Researcher: The target is large ribosomal subunit protein bL9 from the Parcubacteria group.

Target sequence: MTMKIVLLKDIAGVGRKNDVKNVSDGYALNFLIPKKLATPGTPAIIAHAERMKSEQAKEREVQENLLFKNLSGVEGVKIELSCKASDKGHLFASIHKEAIVAELKKQTRIDMLPEFLQLDKPIKEVGEHKIGVRVQDKTGGFTLVVTAA

Starting minibinder sequence: GRRRRRRRLRKEMKKNLENIIQIRRMIKLVKKQIKSKKKDKETKDPFRKLAIMLKQELQLALKLQKRLEKELEEAEEEEQ

This is the structural model for those sequences.
């Protein structure tokens, strides 16, 4: 004989938290329920579990869309920054990741953390500079144009 | 229409009856587990809390069945 249960935790080979499963009575009563890994699936408990699964799916979708928009939004973007420079085009103060991120937000309204910028050395010269961006295993880039004030 | 409402009520009653049968079976199994346990864990026994919860769920399901039966009787009388 089997009974319906709702999982309280992720269990490898069985299912994820809030899944409704049919399991043998013995497995449920002698293992899952005593170890607080599952509870019997009454209509009220099943309805609650299904609501929780739906809310978790919506939260994940929102997070994924935000990551995509930020990376997609910087591709091909050009931003400009005017800095004091010598006659040879050398900056008196180098440009660090934090300043680049601030200017990106100001000009494009894109929020980016300095740690996502792939910048080995601070920028010390006028000109066009390609700024790589990496978020997890995805990459993108934009262009910073530095001009002499 | 009236025919769809009666069909829906009968379907809900059948489903709720199946739920009642399953909850009673779960109560029987949980009571069996409580009898097989030693008394020194009675106040912390998760099966005792589960039995209380299942009995409450059973009472709600029984009330729903009675309400659905009344609604179906009213729908059948309107057909005359």
């Amino acid at each position: 004989m089997t009974m319906k249960i709702v999982l309280l935790k992720d269990i490898a080979g069985v299912g994820r938290k809030n899944d409704v499963k049919n399991v043998s009575d013995g497995y449920a009563l002698n293992f899952l329920i005593p170890k607080k890994l599952a509870t019997p699936g009454t209509p009220a408990i099943i309805a609650h579990a299904e609501r929780m699964k739906s809310e978790q799916a919506k939260e994940r979708e929102v997070q994924e869309n935000l990551l995509f928009k930020n990376l997609s939004g910087v591709e091909g973007v050009k931003i400009e920054l005017s800095c004091k420079a010598s006659d040879k085009g050398h900056l008196f103060a180098s440009i660090h990741k934090e300043a680049i991120v601030a200017e990106l937000k100001k000009q494009t309204r894109i929020d980016m953390l300095p740690e996502f910028l792939q910048l080995d050395k601070p920028i010390k010269e006028v000109g066009e500079h390609k700024i790589g961006v990496r978020v997890q295993d995805k990459t993108g880039g934009f262009t910073l144009v530095v001009t002499a004030a | 229409g009236r025919r769809r409402r009666r069909r829906r009520l009968r379907k809900e009653m059948k489903k709720n009856l199946e739920n009642i049968i399953q909850i009673r079976r779960m109560i029987k199994l949980v009571k069996k587990q409580i009898k097989s346990k030693k008394k020194d864990k009675e106040t912390k026994d998760p099966f005792r809390k589960l039995a209380i919860m299942l009995k409450q769920e059973l009472q709600l399901a029984l009330k729903l069945q009675k309400r659905l039966e009344k609604e179906l009787e009213e729908a059948e009388e309107e057909e005359q």

All structures and binding outcomes here are computed predictions, not measurements. How does Q33N+F47K in the binder change affinity for the target?

Modeller: It is predicted to lower it. In the parent sequence, Q33 rests against target L29, and F47 covers target L29, I33 and P34. The variant has no reliable placement on the target. A charged lysine probably suits that nonpolar patch poorly, though either substitution could be responsible.

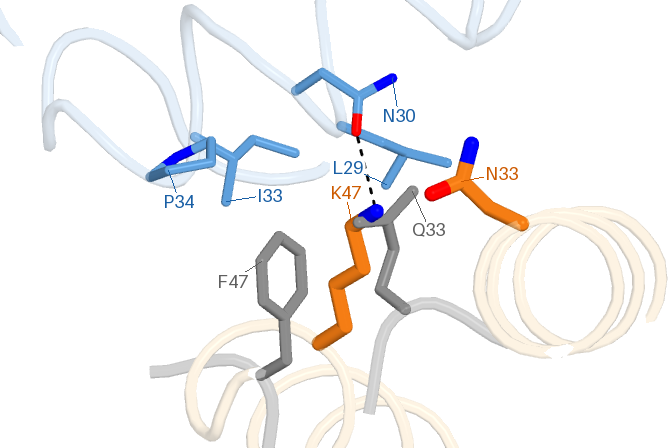
Q33N+F47K near target L29, N30, I33 and P34, with old side chains gray, new ones orange and target residues blue. Dashes in these pictures mark polar contacts in a single prediction; only those that persist from model to model count as bonds in the text.

Researcher: With R25W, does the binder become less sticky?

Modeller: Yes, much less sticky, by prediction. R25, on the binder's first helix, lies against target M1 and forms a salt bridge with target D25. Tryptophan cannot supply that charge pairing, and no convincing complex emerges.

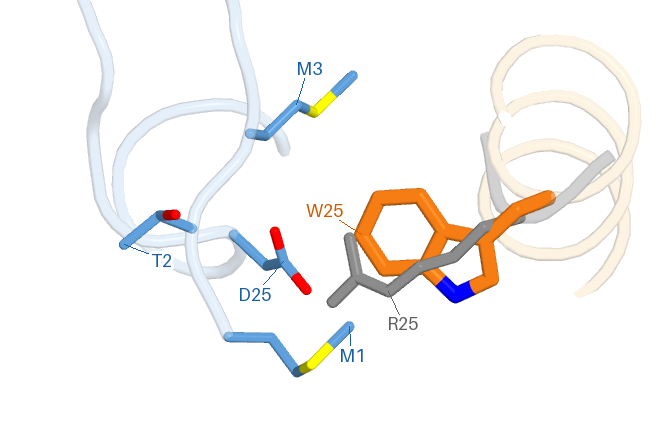
R25W beside target M1, T2, M3 and D25.

Researcher: Does R25E bind more tightly or more loosely than the parent sequence?

Modeller: Far more loosely in the prediction, again without a dependable binding position. Glutamate would put a negative charge near target D25. Both replacements suggest that arginine's positive charge matters here.

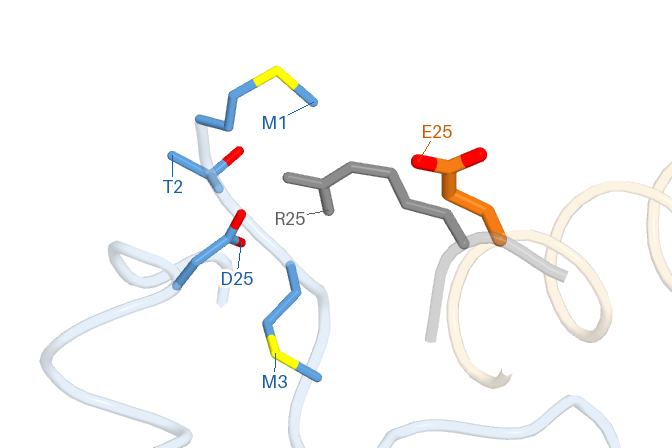
R25E beside target M1, T2, M3 and D25.

Researcher: If the binder carries Q33D+L50V, does binding get stronger?

Modeller: No, it is expected to weaken greatly. Originally Q33 meets target L29, and L50, on the second helix, meets target P40. The variant's contacts are too uncertain to describe. Aspartate beside a hydrophobic leucine may be costly, but its effect cannot be separated from valine's.

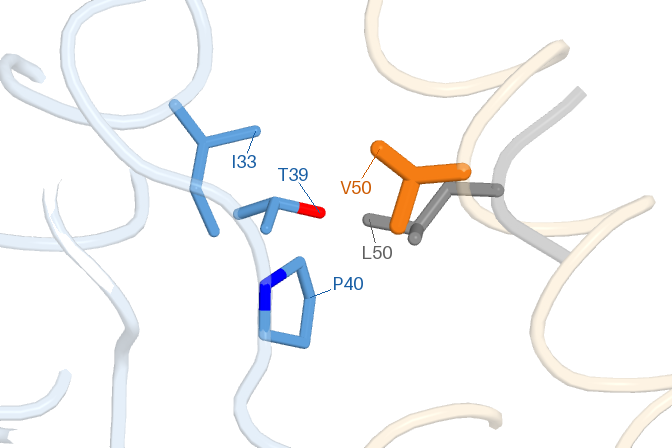
L50V near target I33, T39 and P40.

Researcher: Does the P46V variant lose grip on the target?

Modeller: No, its predicted grip tightens, and it becomes the parent sequence. P46, on the second helix, has no consistent target contact, and valine only grazes target I33 and K36. Nearby, binder K39 gains a hydrogen bond to target N30, and binder T43 settles against target P34. Removing proline's backbone constraint may help this region fit.

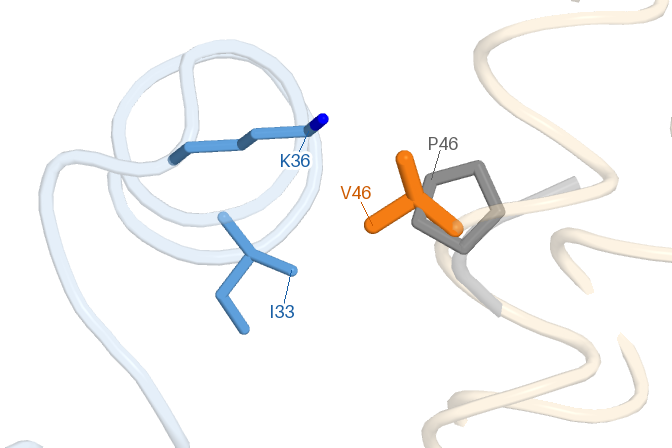
P46V near target I33 and K36.

Researcher: How does N19M+M26D change affinity?

Modeller: The modelled affinity falls. Both positions are on the first helix. Residue 19 touches target P43 either way, but M26 contacts target M3 and P40, whereas aspartate keeps only M3. A short, charged side chain seems a poor match for those nonpolar partners, although N19M may contribute.

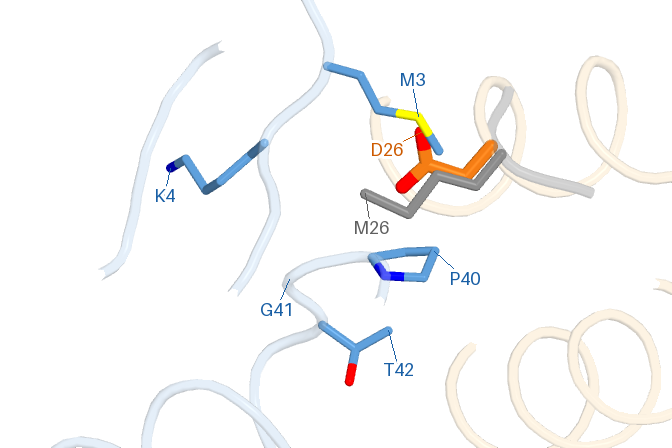
M26D near target M3, K4, P40, G41 and T42.

Researcher: Is the binder less sticky with K39W+A61L?

Modeller: No, it is predicted to be stickier, and both substitutions carry forward. In the binder's loop, W39 trades lysine's hydrogen bond to target N30 for packing against N30 and P34. On the second helix, L61 reaches target P43, where alanine has no stable contact. Binder I23 also meets target T42, while binder K38 and E57 gain hydrogen bonds to target N30 and the A44 backbone, respectively. Either larger side chain may help by burying more surface.

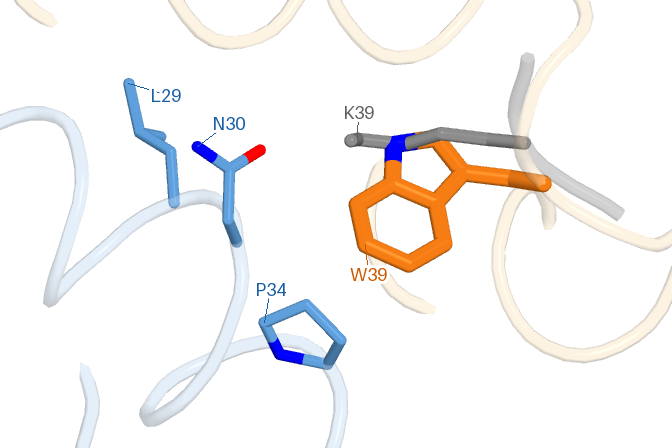
K39W beside target L29, N30 and P34.

Researcher: Does M26K+E57D bind more tightly or more loosely?

Modeller: Far more loosely, as modelled. K26 gives up methionine's contact with target P40, instead touching target D25 and hydrogen-bonding to the T2 backbone. D57 loses glutamate's packing and hydrogen bonds at target T42 and A44, perhaps because it is shorter. The binder shifts, and new contacts, including a salt bridge from its D40 to target K36, apparently cannot compensate. Binder N19 and I23 lose their packing, and R25 its salt bridge.

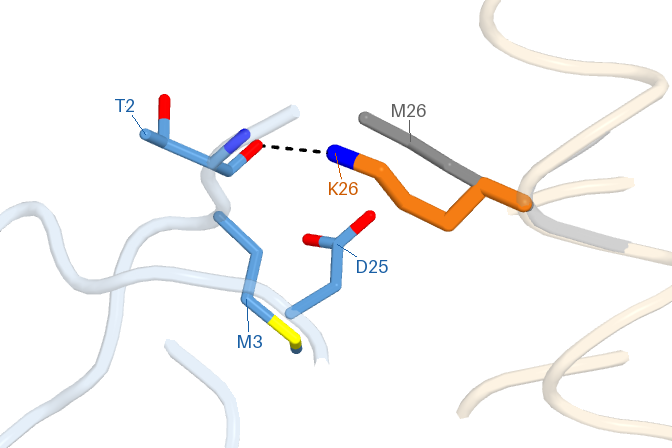
M26K near target T2, M3 and D25, with the old binder overlaid on the new pose.

Researcher: Would K38R+L50P strengthen binding?

Modeller: No, predicted binding stays about the same, so the parent sequence stands. Arginine preserves the loop's hydrogen bond to target N30. Proline keeps leucine's contact with target P40 but drops I33. Binder M26 also leaves target P40, while binder L54 reaches it and V46 meets target P34 and K36. These changes may cancel out.

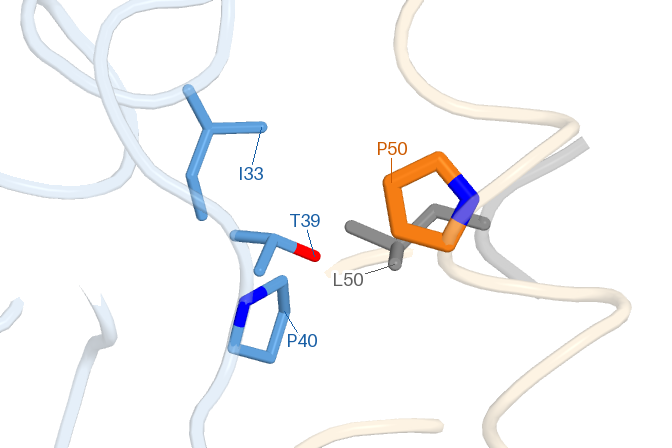
L50P near target I33, T39 and P40.

Researcher: Would L9V+M26Y loosen the grip?

Modeller: No, the computed grip is about the same, and neither is kept. Binder position 9 has no lasting target contact either way. Tyrosine retains methionine's contact with target P40, adding target M3 and a hydrogen bond to the K4 backbone. The contacts don't explain why this brings no gain.

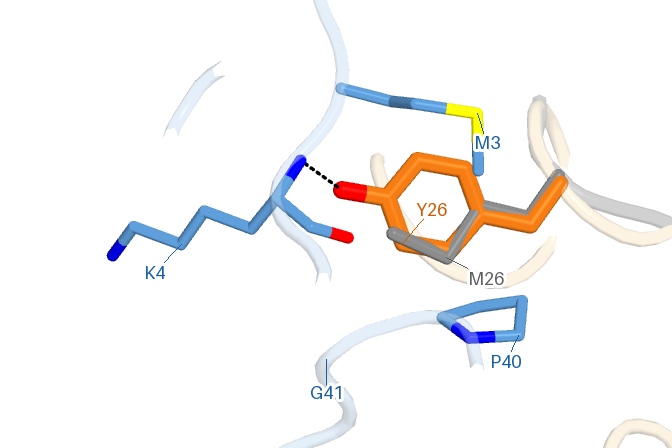
M26Y beside target M3, K4, P40 and G41.

Researcher: What does L9V alone do to affinity?

Modeller: It leaves predicted affinity about unchanged and is not adopted. Neither side chain at this first-helix position engages the target. That suggests M26Y is also roughly neutral, with no benefit masked by L9V.

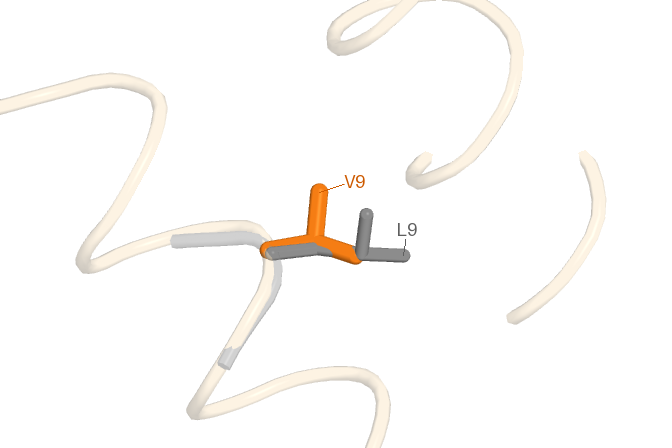
L9V, with no target residue close enough to draw.

Researcher: Does L29I+K38L make the binder less sticky?

Modeller: Yes, far less sticky in the prediction. Binder residue 29, on the first helix, still touches target L29, but leucine at binder position 38 loses lysine's hydrogen bond to target N30. That loss may matter, as may isoleucine's branching close to the helix backbone; this variant cannot distinguish them.

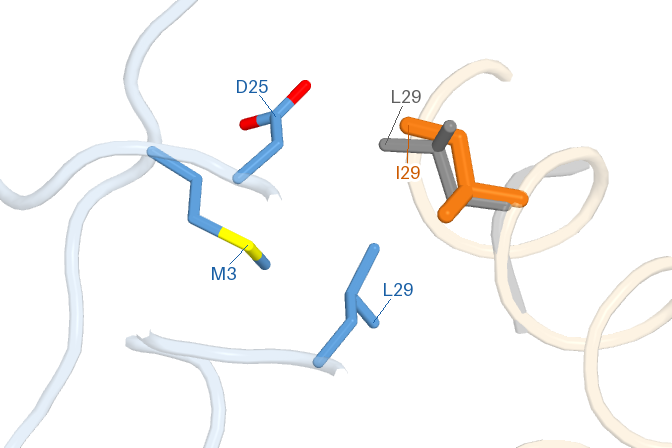
Binder L29I near target M3, D25 and L29.

Researcher: Is binding tighter or looser with M26W+L50V?

Modeller: Tighter, by prediction, and both join the parent sequence. Where methionine touches only target P40, tryptophan spreads across target M3, K4, P40, G41 and T42. V50 keeps target P40 but gives up I33, while binder V46 and L54 gain packing on target K36 and P40, respectively. The broad ring plausibly helps, though neither substitution is isolated. Valine's acceptance here also casts suspicion on Q33D in the earlier pairing.

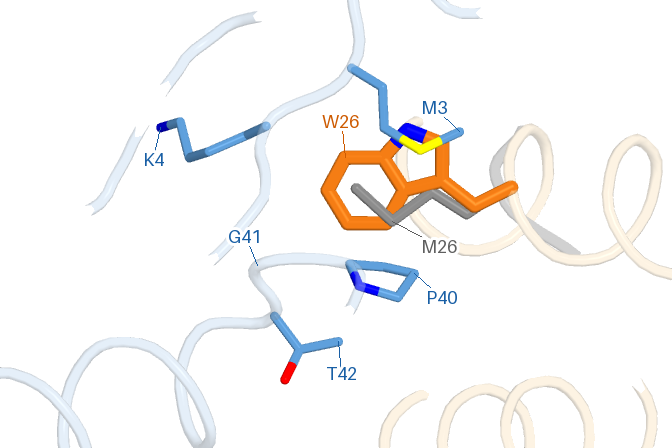
M26W beside target M3, K4, P40, G41 and T42.

Researcher: If the binder carries R6A+Q56K, does it bind more strongly?

Modeller: No, binding is expected to stay about the same, and neither is retained. These positions, one on each helix, make no persistent target contact before or after.

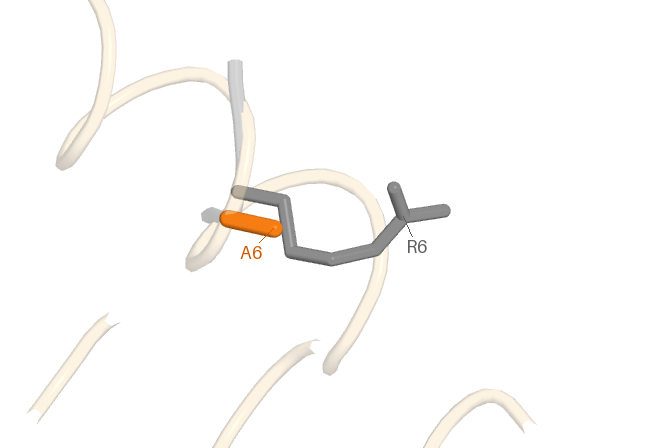
R6A, with no target residue near enough to show.

Researcher: Does the binder lose grip with E57R?

Modeller: Yes, its modelled grip loosens. Arginine still lies against target T42 and A44 but loses glutamate's hydrogen bonds to T42 and the A44 backbone. Binder W26 also loses touch with target T42. This site appears to want a hydrogen-bond acceptor, a role arginine's side chain cannot fill.

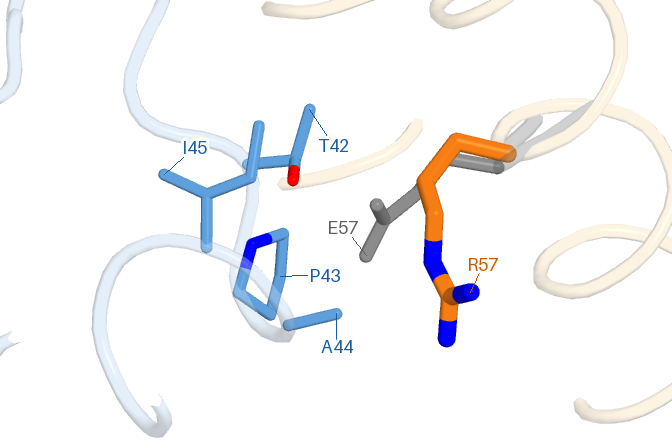
E57R near target T42, P43, A44 and I45.

Researcher: How does L9I+N19A affect affinity?

Modeller: Predicted affinity is about unchanged, so the parent sequence stays. Binder position 9 remains off the interface, and alanine touches target P43 as asparagine does. Binder L61 picks up contact with P43 again. Asparagine's amide seems dispensable.

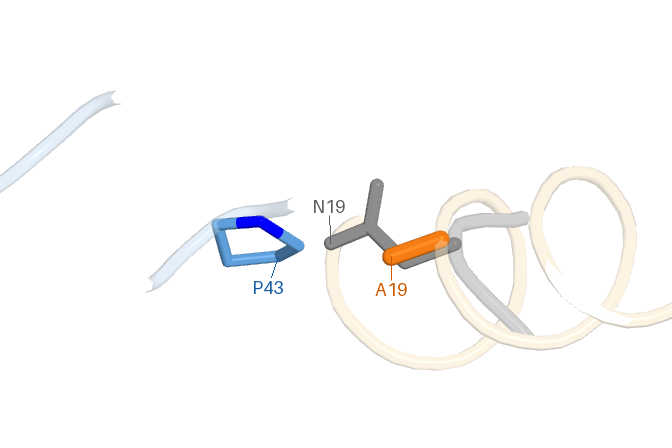
N19A beside target P43.

Researcher: With I23D+L29F, is the binder less sticky?

Modeller: Yes, it is predicted to be much less sticky. In the parent sequence's first helix, I23 rests on target T42 and L29 on target L29. The variant cannot be placed with confidence. A buried charge at 23 or crowding at 29 could each be the cause.

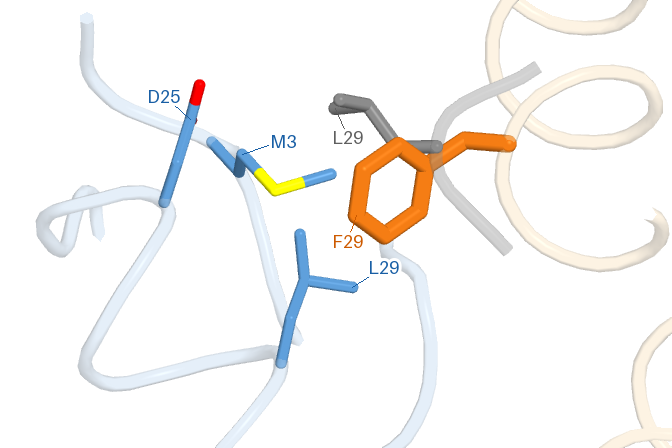
Binder L29F near target M3, D25 and L29.

Researcher: Does N19V+L29Y bind more tightly or more loosely than the parent sequence?

Modeller: More loosely, as computed. Valine maintains the contact with target P43. Tyrosine still touches target L29 and adds packing and a hydrogen bond with target D25. However, binder R25 loses its salt bridge to D25, and binder F47 loses target L29. The larger ring may gain its contacts at its neighbours' expense, although N19V is not ruled out.

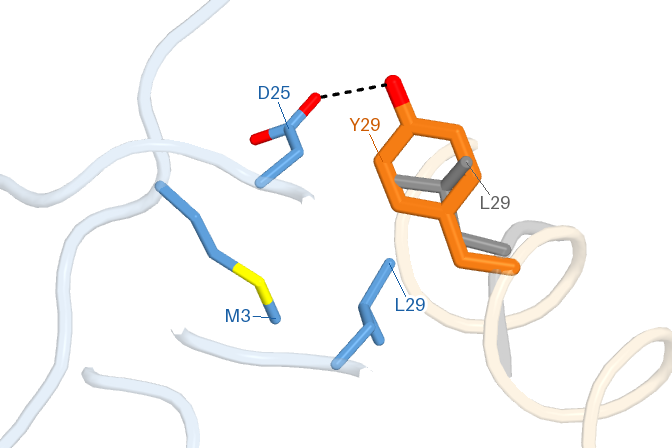
Binder L29Y near target M3, D25 and L29.

Researcher: Which design comes out best overall?

Modeller: The one carrying M26W+K39W+P46V+L50V+A61L. It is predicted to bind far better than the starting design, with a confidently modelled interface.

Final sequence: GRRRRRRRLRKEMKKNLENIIQIRRWIKLVKKQIKSKKWDKETKDVFRKVAIMLKQELQLLLKLQKRLEKELEEAEEEEQ

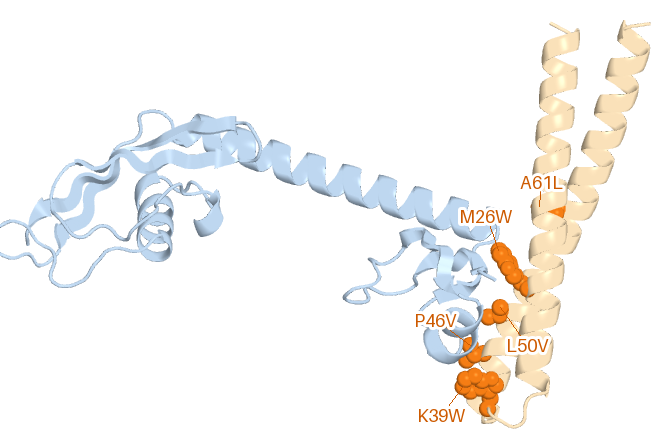
The final complex, with the target pale blue, the binder pale orange and side chains that differ from the start as orange spheres.

Researcher: What does this target want from a binder?

Modeller: The predictions favor broad nonpolar packing supported by specific polar contacts. Binder W26 covers the surface around target M3 and P40, with V50 and L54 also against P40. Binder L29, Q33 and F47 gather around target L29, and binder W39, T43 and F47 meet target P34. Binder I23 and M53 rest on target T42 and I45, respectively, and valine is preferred to proline at binder position 46.

For polar contacts, they favor a positive arginine at binder position 25 facing target D25, and glutamate at 57 reaching target T42 and the A44 backbone. At 38, lysine or arginine can hydrogen-bond to target N30. Binder positions 6, 9 and 56 seem to matter little, and 19 accepts alanine.

The clearest things to avoid are losing the binder's positive charge at 25 and its hydrogen bonds at 57. Paired substitutions also argue, less firmly, against charges at 23, 26, 33 or 47, a nonpolar residue at 38, and isoleucine or an aromatic ring in place of the binder's L29.